This site on prefoldin subunit beta from the Asgard group poses a mixed chemical problem. It presents a β-strand edge with backbone groups open to hydrogen bonding, beside helices where nonpolar patches lie among charged side chains. A binder has to cover the former while accommodating the latter.

Target sequence: MAQSIPPALEQELRKFENLRKQYESFQMTNQTMQQELNEVNATLDELKKQPDDVTTYKSVGSVMFEVDKSKLMDDLDDRQKTLEMRLASTKKKLEKLSTDLQELQNKIQVELGKQNLRLQ

Starting design, a 76-residue minibinder: DARETAEVEVKKDGTGDVEIDGRPVARLRLEDGKVTLTAMPDADDDDDDDVVWIARRITDDDDEPKVKIEVFRLRR

Modelled complex:
């Protein structure tokens, strides 16, 4: 008998790897959103210290335009709330994936034990 | 802290260059107490990052005005 893995176990191993890749993708997205949230918070904190007539600008690439401080703070507040909601959603997805990965790992370990006993 | 900062000494014609880590990133003009920023003509890139700039005058001396620039890059 060739040393092949049973098809059902092979499917479980592939599923585990797919879920692990999903987990890693959401983890990277989570880190990026947390970095952006930190930057938004730092910007808001500094803007709150400035007088209302301070000169503020927003730029994207090579385009730069003056923005009223109050409008900029409103936009940043909206962005903060959006990021907080997305982070909460992503955290729930990561928790579910982590649970699914643990359950699948346990199932795979049990199945590997059964294969070892049969080979005795 | 995510911010980058620069202090700019304004020239006699009311202009200054904003440099961060030795790189010019913007031009500054001070007129009637108001700071105006424009992008460097040859310093663009393709990224999608939003950048917020805070510019304020940090000296009361009209003969040697200085402007502090704080730059916050908001990554996407």
């Amino acid at each position: 008998m060739a040393q092949s893995i049973p098809p059902a176990l092979e499917q479980e191993l592939r599923k585990f790897e797919n879920l692990r890749k999903q987990y890693e993708s959401f983890q990277m997205t989570n880190q990026t959103m947390q970095q952006e949230l930190n930057e938004v918070n730092a910007t808001l904190d500094e803007l709150k210290k400035q007088p209302d007539d301070v000169t503020t600008y927003k730029s994207v690439g090579s385009v730069m335009f003056e923005v009223d401080k109050s409008k900029l703070m409103d936009d940043l507040d909206d962005r903060q709330k959006t990021l907080e909601m997305r982070l909460a959603s992503t955290k729930k997805k990561l928790e579910k994936l982590s649970t699914d990965l643990q359950e699948l790992q346990n199932k795979i370990q049990v199945e590997l034990g059964k294969q070892n006993l049969r080979l005795q | 802290d995510a911010r980058e900062t620069a202090e700019v000494e304004v020239k006699k014609d009311g202009t200054g260059d904003v440099e961060i880590d030795g790189r010019p990133v913007a031009r500054l003009r001070l007129e009637d107490g108001k700071v105006t920023l424009t992008a460097m003509p040859d310093a663009d890139d393709d990224d999608d990052d939003d950048v917020v700039w805070i510019a304020r005058r940090i000296t009361d001396d009209d003969d040697e005005p200085k402007v502090k620039i704080e730059v916050f890059r908001l990554r996407r």

The structures and binding effects described here are all computed, and only experiments could confirm them.

At the start, the binder's fifth strand pairs with the target strand running from T55 to S59. Its fourth strand also meets the target's Y57, and its sixth lies against the helix bearing the target's E39, T43 and E46. Each step makes its changes on the template, meaning the best design so far.

Carrying R73→Y, the binder forms a predicted interaction with the target that is weaker than the template's. This sixth-strand position only grazes the target's E39 with either side chain, so direct contacts do not explain the loss. Removing a positive charge near an acidic helix may contribute.

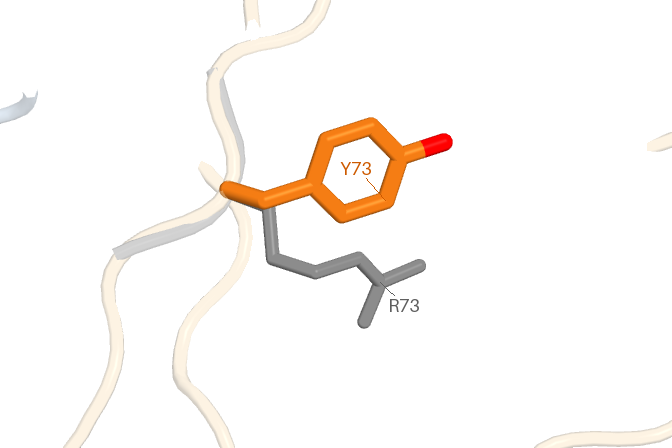
R73→Y, with no target residue near enough to draw; close-ups show the old side chain in gray, the new one in orange and target residues in blue. Throughout, dashed lines are the polar contacts of just the one model drawn; a bond that most other predictions lack is treated as absent in the text.

In the computational screen, V52→A is predicted to weaken binding greatly. The valine, on the pairing strand, packs against the target's T43 and L72, while the alanine variant has no reliable bound pose. Losing two methyl groups probably leaves a gap where the strand rests on the helices.

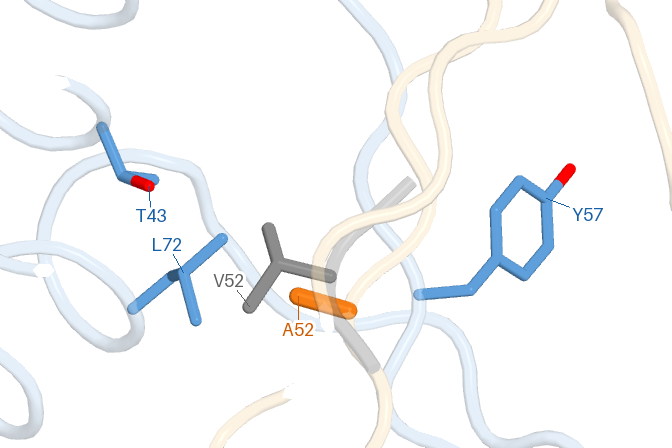
V52→A with the target's T43, Y57 and L72.

Per the model, binding after F72→M moves downward from the template. The sixth-strand phenylalanine covers the target's A42, T43 and E46, and methionine reaches only the last two. A broad, rigid ring seems to suit this helix face better than a flexible chain.

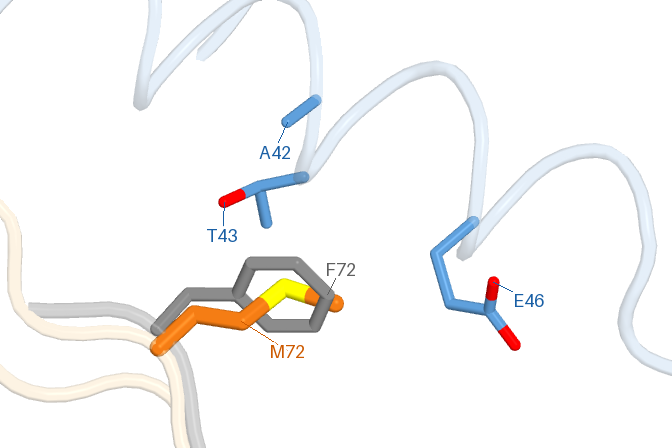
F72→M with the target's A42, T43 and E46.

With L37→I/L74→K, the modelled complex is far less stable, and the binder cannot be placed with confidence. In the template, fourth-strand L37 packs on the target's Y57 and M64, and sixth-strand L74 on its E39, V40 and R79. Isoleucine branches closer to the backbone, and lysine brings charge into a packed position. Either or both could be responsible.

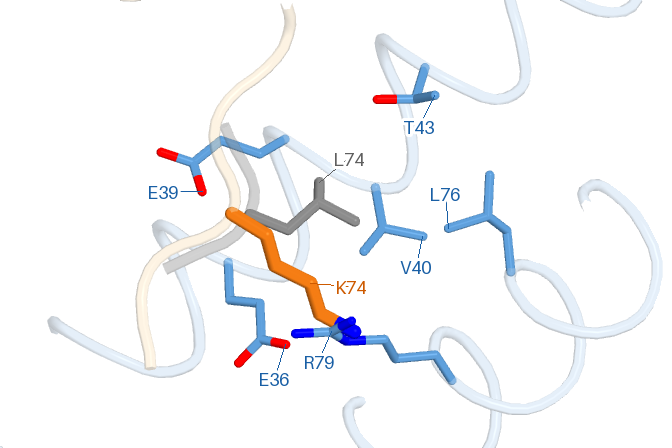
L74→K, laid onto the template's pose, with target residues including E39, V40 and R79.

Carrying D45→P, the binder forms a much stronger predicted interaction than the template does. Position 45 lies in an aspartate-rich loop and itself makes little contact: aspartate brushes the target's G61, and proline brushes G61 and S62. Its neighbours gain more, as the binder's A43 now packs on the target's S62 and its D47 forms a backbone hydrogen bond with G61. Proline restricts backbone rotation, so it plausibly holds the loop in a shape that fits this target turn. This variant becomes the template.

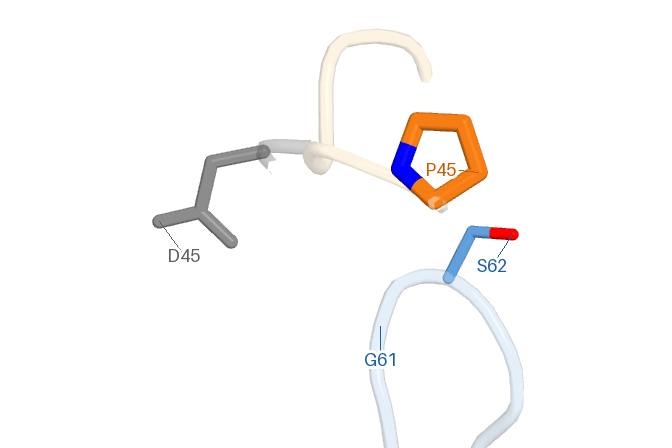
D45→P with the target's G61 and S62, the earlier binder laid onto the new pose.

The screen predicts that D47→T/E70→H leaves binding about unchanged. On the sixth strand, histidine replaces a like-charge approach to the target's E46 with a hydrogen bond, and the binder's I54 gains packing on the target's V54 and T56. In the loop, however, threonine loses the backbone bond to the target's G61. Gain and loss may cancel, and neither change is kept.

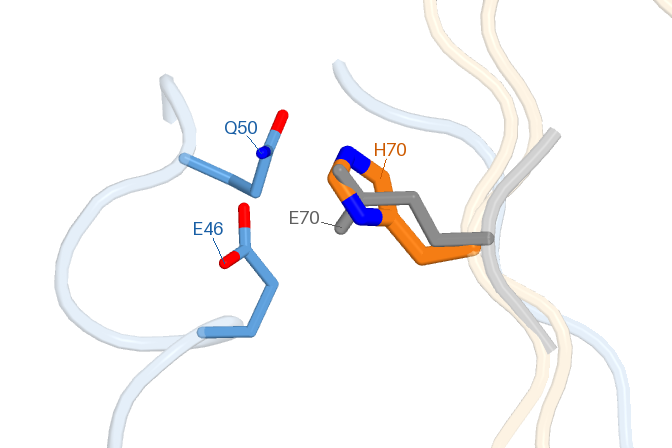
E70→H with the target's E46 and Q50.

After R75→K, modelled binding moves downward. The arginine, in the binder's tail, holds the target's E39 through packing, a salt bridge and a backbone hydrogen bond. Lysine loses all three and only skims the target's E36 and R79. Since the charge is the same, arginine's reach and flat, multiply hydrogen-bonding guanidinium group are probably what matter.

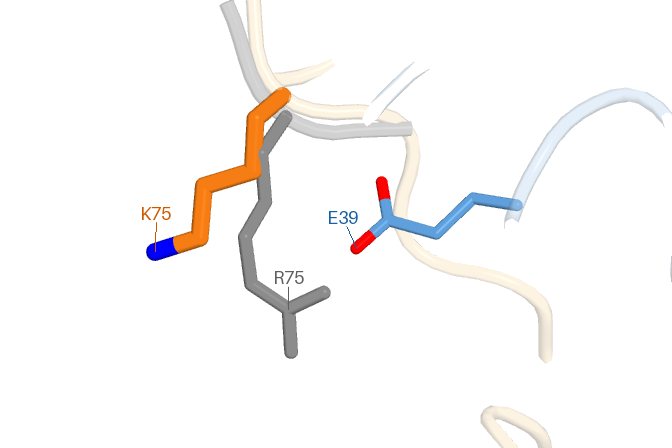
R75→K with the target's E39.

If the binder acquires R76→K, the complex is expected to be more stable. The terminal arginine sits close to the target's R79, a like charge, whereas lysine only lightly touches that residue, T32 and E36. The binder's D50 also gains a salt bridge with the target's K58. Eased repulsion is a reasonable explanation, and the change joins D45→P in the template.

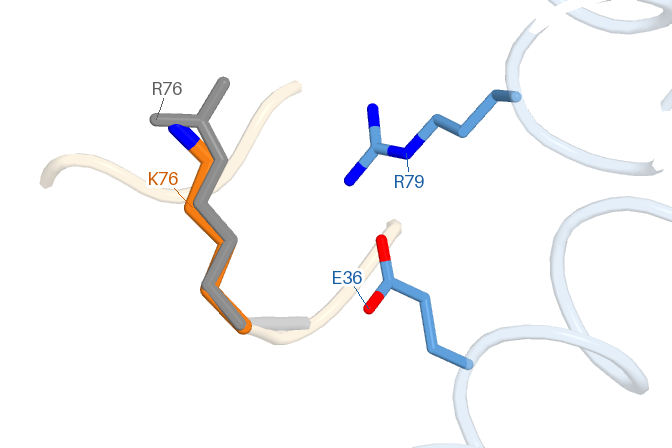
R76→K with the target's E36 and R79.

Carrying D48→R, the binder has a weaker predicted interaction than the template. The loop aspartate scarcely meets the target's V60, while arginine hydrogen-bonds with its S59 and G61 and packs on G61. Elsewhere, though, the binder's D47 loses its backbone bond to G61, its R3 swaps the target's E46 for E39, and its R75 comes near the target's R79. The new local contacts apparently do not repay this rearrangement.

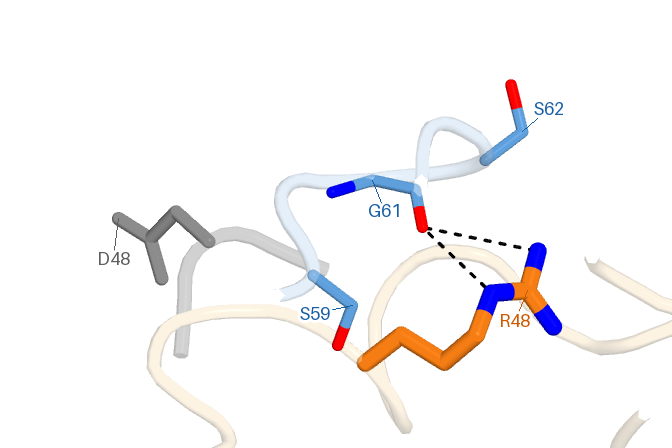
D48→R with the target's S59, G61 and S62, the earlier binder laid onto the new pose.

In the screen, K34→R/R75→K is predicted to weaken binding. Fourth-strand K34 forms a salt bridge with the target's E66, but arginine finds no lasting partner there. Lysine at 75 again lets go of the target's E39, and the bridge from the binder's D50 to the target's K58 disappears. R75→K was unfavourable alone, so the effect of K34→R remains unresolved.

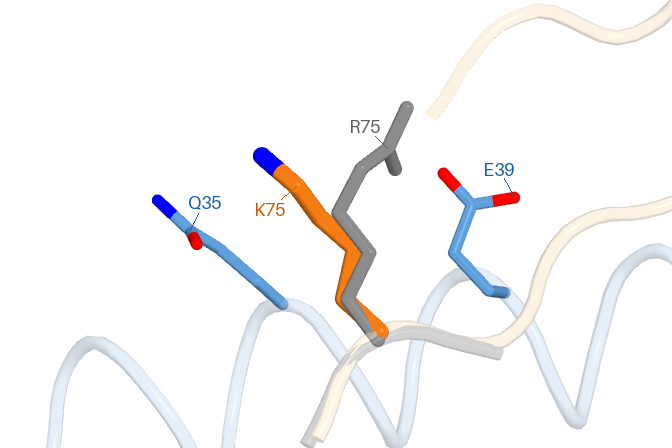
R75→K with the target's Q35 and E39.

Per the model, R73→Y on the present template moves binding sharply downward. As before, both side chains make only glancing contact with the target's E39. The binder's A2 gains packing on E39, and its R3 loses packing on the target's E46. These small shifts hardly account for the drop, though both tests favour the arginine.

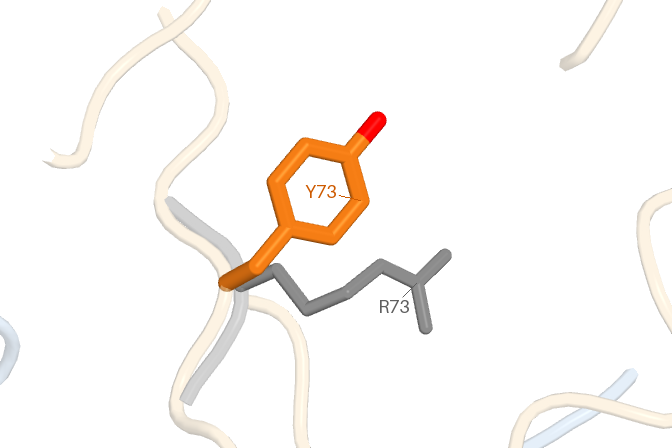
R73→Y, with no target residue close enough to be drawn.

Given E70→N/F72→A, the complex is predicted to be much less stable. Asparagine trades packing and repulsion at the target's E46 for a hydrogen bond. Alanine keeps only the target's T43, leaving A42 and E46 without the ring's cover, and the binder's D50 loses its bridge to the target's K58. The earlier methionine result makes the missing ring the likelier cause, although this step does not separate the changes.

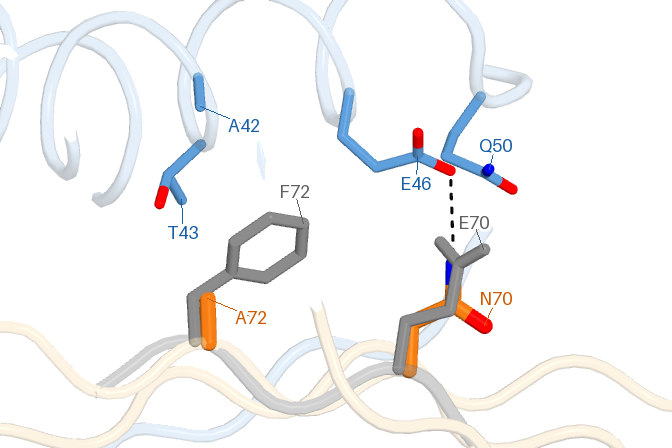
E70→N/F72→A with the target's A42, T43, E46 and Q50.

Carrying K34→F/A55→L, the binder has a far weaker predicted interaction and no dependable pose. Phenylalanine cannot make the lysine's salt bridge with the target's E66. The binder's A55 pairs backbone to backbone with the target's T55, where a larger leucine might crowd the strands. How the loss divides between them is unknown.

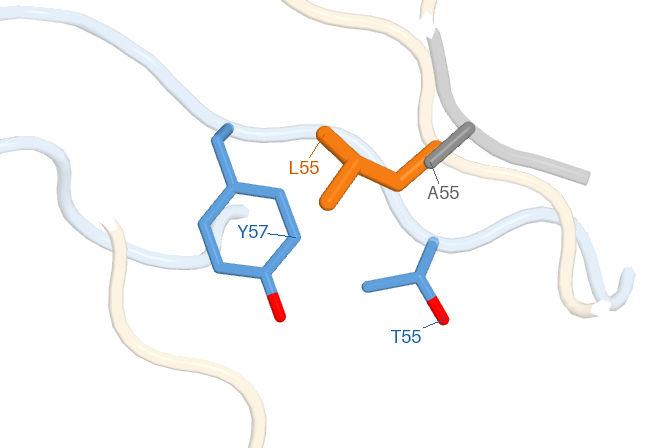
A55→L with the target's T55 and Y57.

The screen predicts weaker binding for D1→W/T36→N. The first residue has no persistent target contact in either form, and fourth-strand position 36 stays at the fringe of the target's Y57. Small packing gains and losses elsewhere offer no clear explanation. Asparagine generally favours a β-strand less than threonine does, which may play a part.

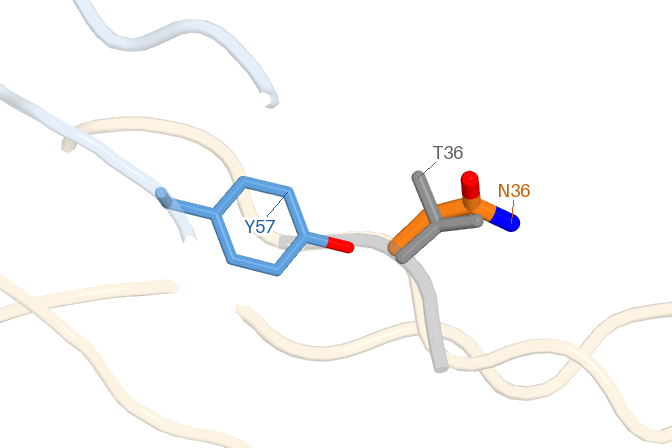
T36→N with the target's Y57.

Modelled binding after D50→E moves neither clearly up nor down. At the start of the pairing strand, both acids form salt bridges with the target's K58 and R79, and the longer glutamate adds packing on its V60. Either length seems able to serve this basic patch, and the template keeps aspartate.

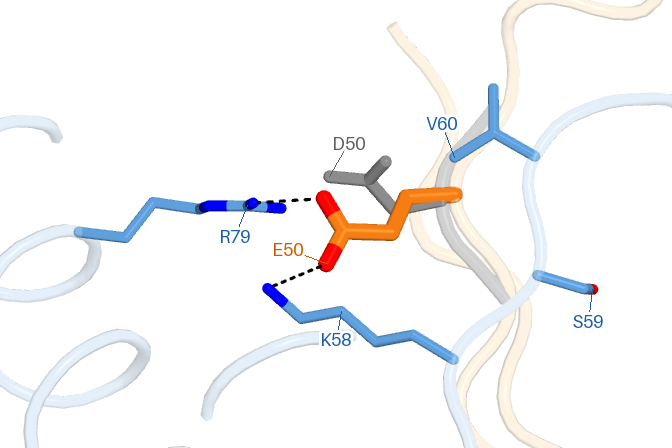
D50→E with the target's K58, S59, V60 and R79.

With L37→Q/D50→E, the complex is expected to be far less stable. Glutamine retains leucine's backbone bond to the target's Y57 and its packing on Y57 and M64, but places a polar amide against those largely nonpolar side chains. Glutamate keeps the target's R79 and gains V60 while losing K58, and the binder's L74 loses contact with R79. Because D50→E alone was neutral, the glutamine is the likely liability, perhaps through the cost of shedding its water.

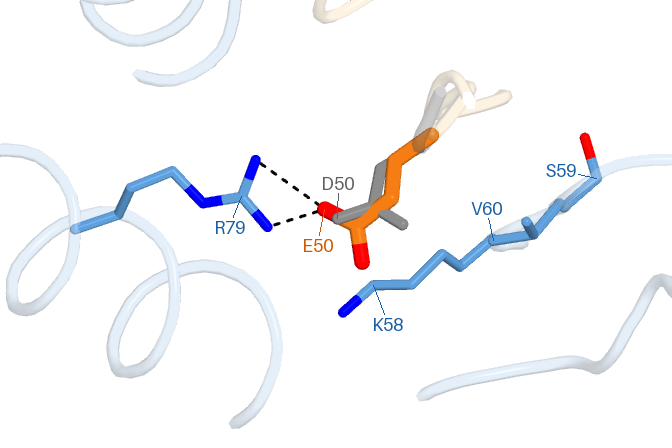
D50→E, in the variant with L37→Q, beside the target's K58, S59, V60 and R79.

Carrying V35→I/D50→E, the binder forms a stronger predicted interaction than the template. On the fourth strand, valine's backbone bond to the target's Y57 gives way to isoleucine packing on the target's T55. The binder's A26 and A39 gain contact with the target's M64, and its W53 with K58. Glutamate again takes the target's V60 and R79 without K58, and the bridge from the binder's K34 to the target's E66 is lost. As D50→E alone was neutral, the gain probably comes from isoleucine improving nonpolar packing, though V35→I is never tested singly. Both changes are kept.

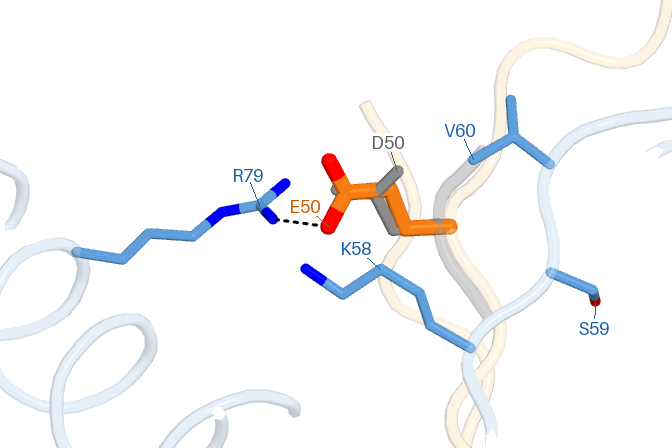
D50→E, in the variant with V35→I, beside the target's K58, S59, V60 and R79.

This last variant is the best overall. It carries V35→I/D45→P/D50→E/R76→K, has a confidently modelled interface, and is predicted to bind far better than the starting design.

Final design: DARETAEVEVKKDGTGDVEIDGRPVARLRLEDGKITLTAMPDADPDDDDEVVWIARRITDDDDEPKVKIEVFRLRK

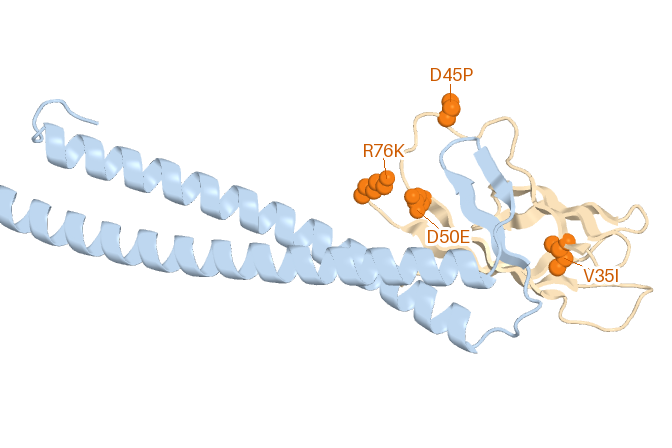
The final complex, with the target in pale blue, the binder in pale orange and the side chains that differ from the start as orange spheres.

For this target, the predictions favour a paired strand with nonpolar packing on both sides. Binder positions 51, 53 and 55 supply the backbone bonds. Toward the helices, V52 and I54 provide branched hydrocarbon, F72 a broad ring and L74 further cover. Across the target's strands, W53 and L37 pack on Y57 and M64, with I35 on the target's T55. The loop that meets the target's G61 and S62 does better with proline at binder position 45.

Among the binder's charges, the predictions favour arginine at 75 for the target's E39, arginine over tyrosine at 73, and either acid at 50 for the target's R79. Lysine is preferred to arginine at 76, although it too lies near the target's R79 in the final model. They argue against shrinking binder residues 52 or 72, placing arginine at 48 and, less directly, making 37 polar. Changes tested only in pairs, such as L74→K and A55→L, call for caution, but their individual costs remain unknown.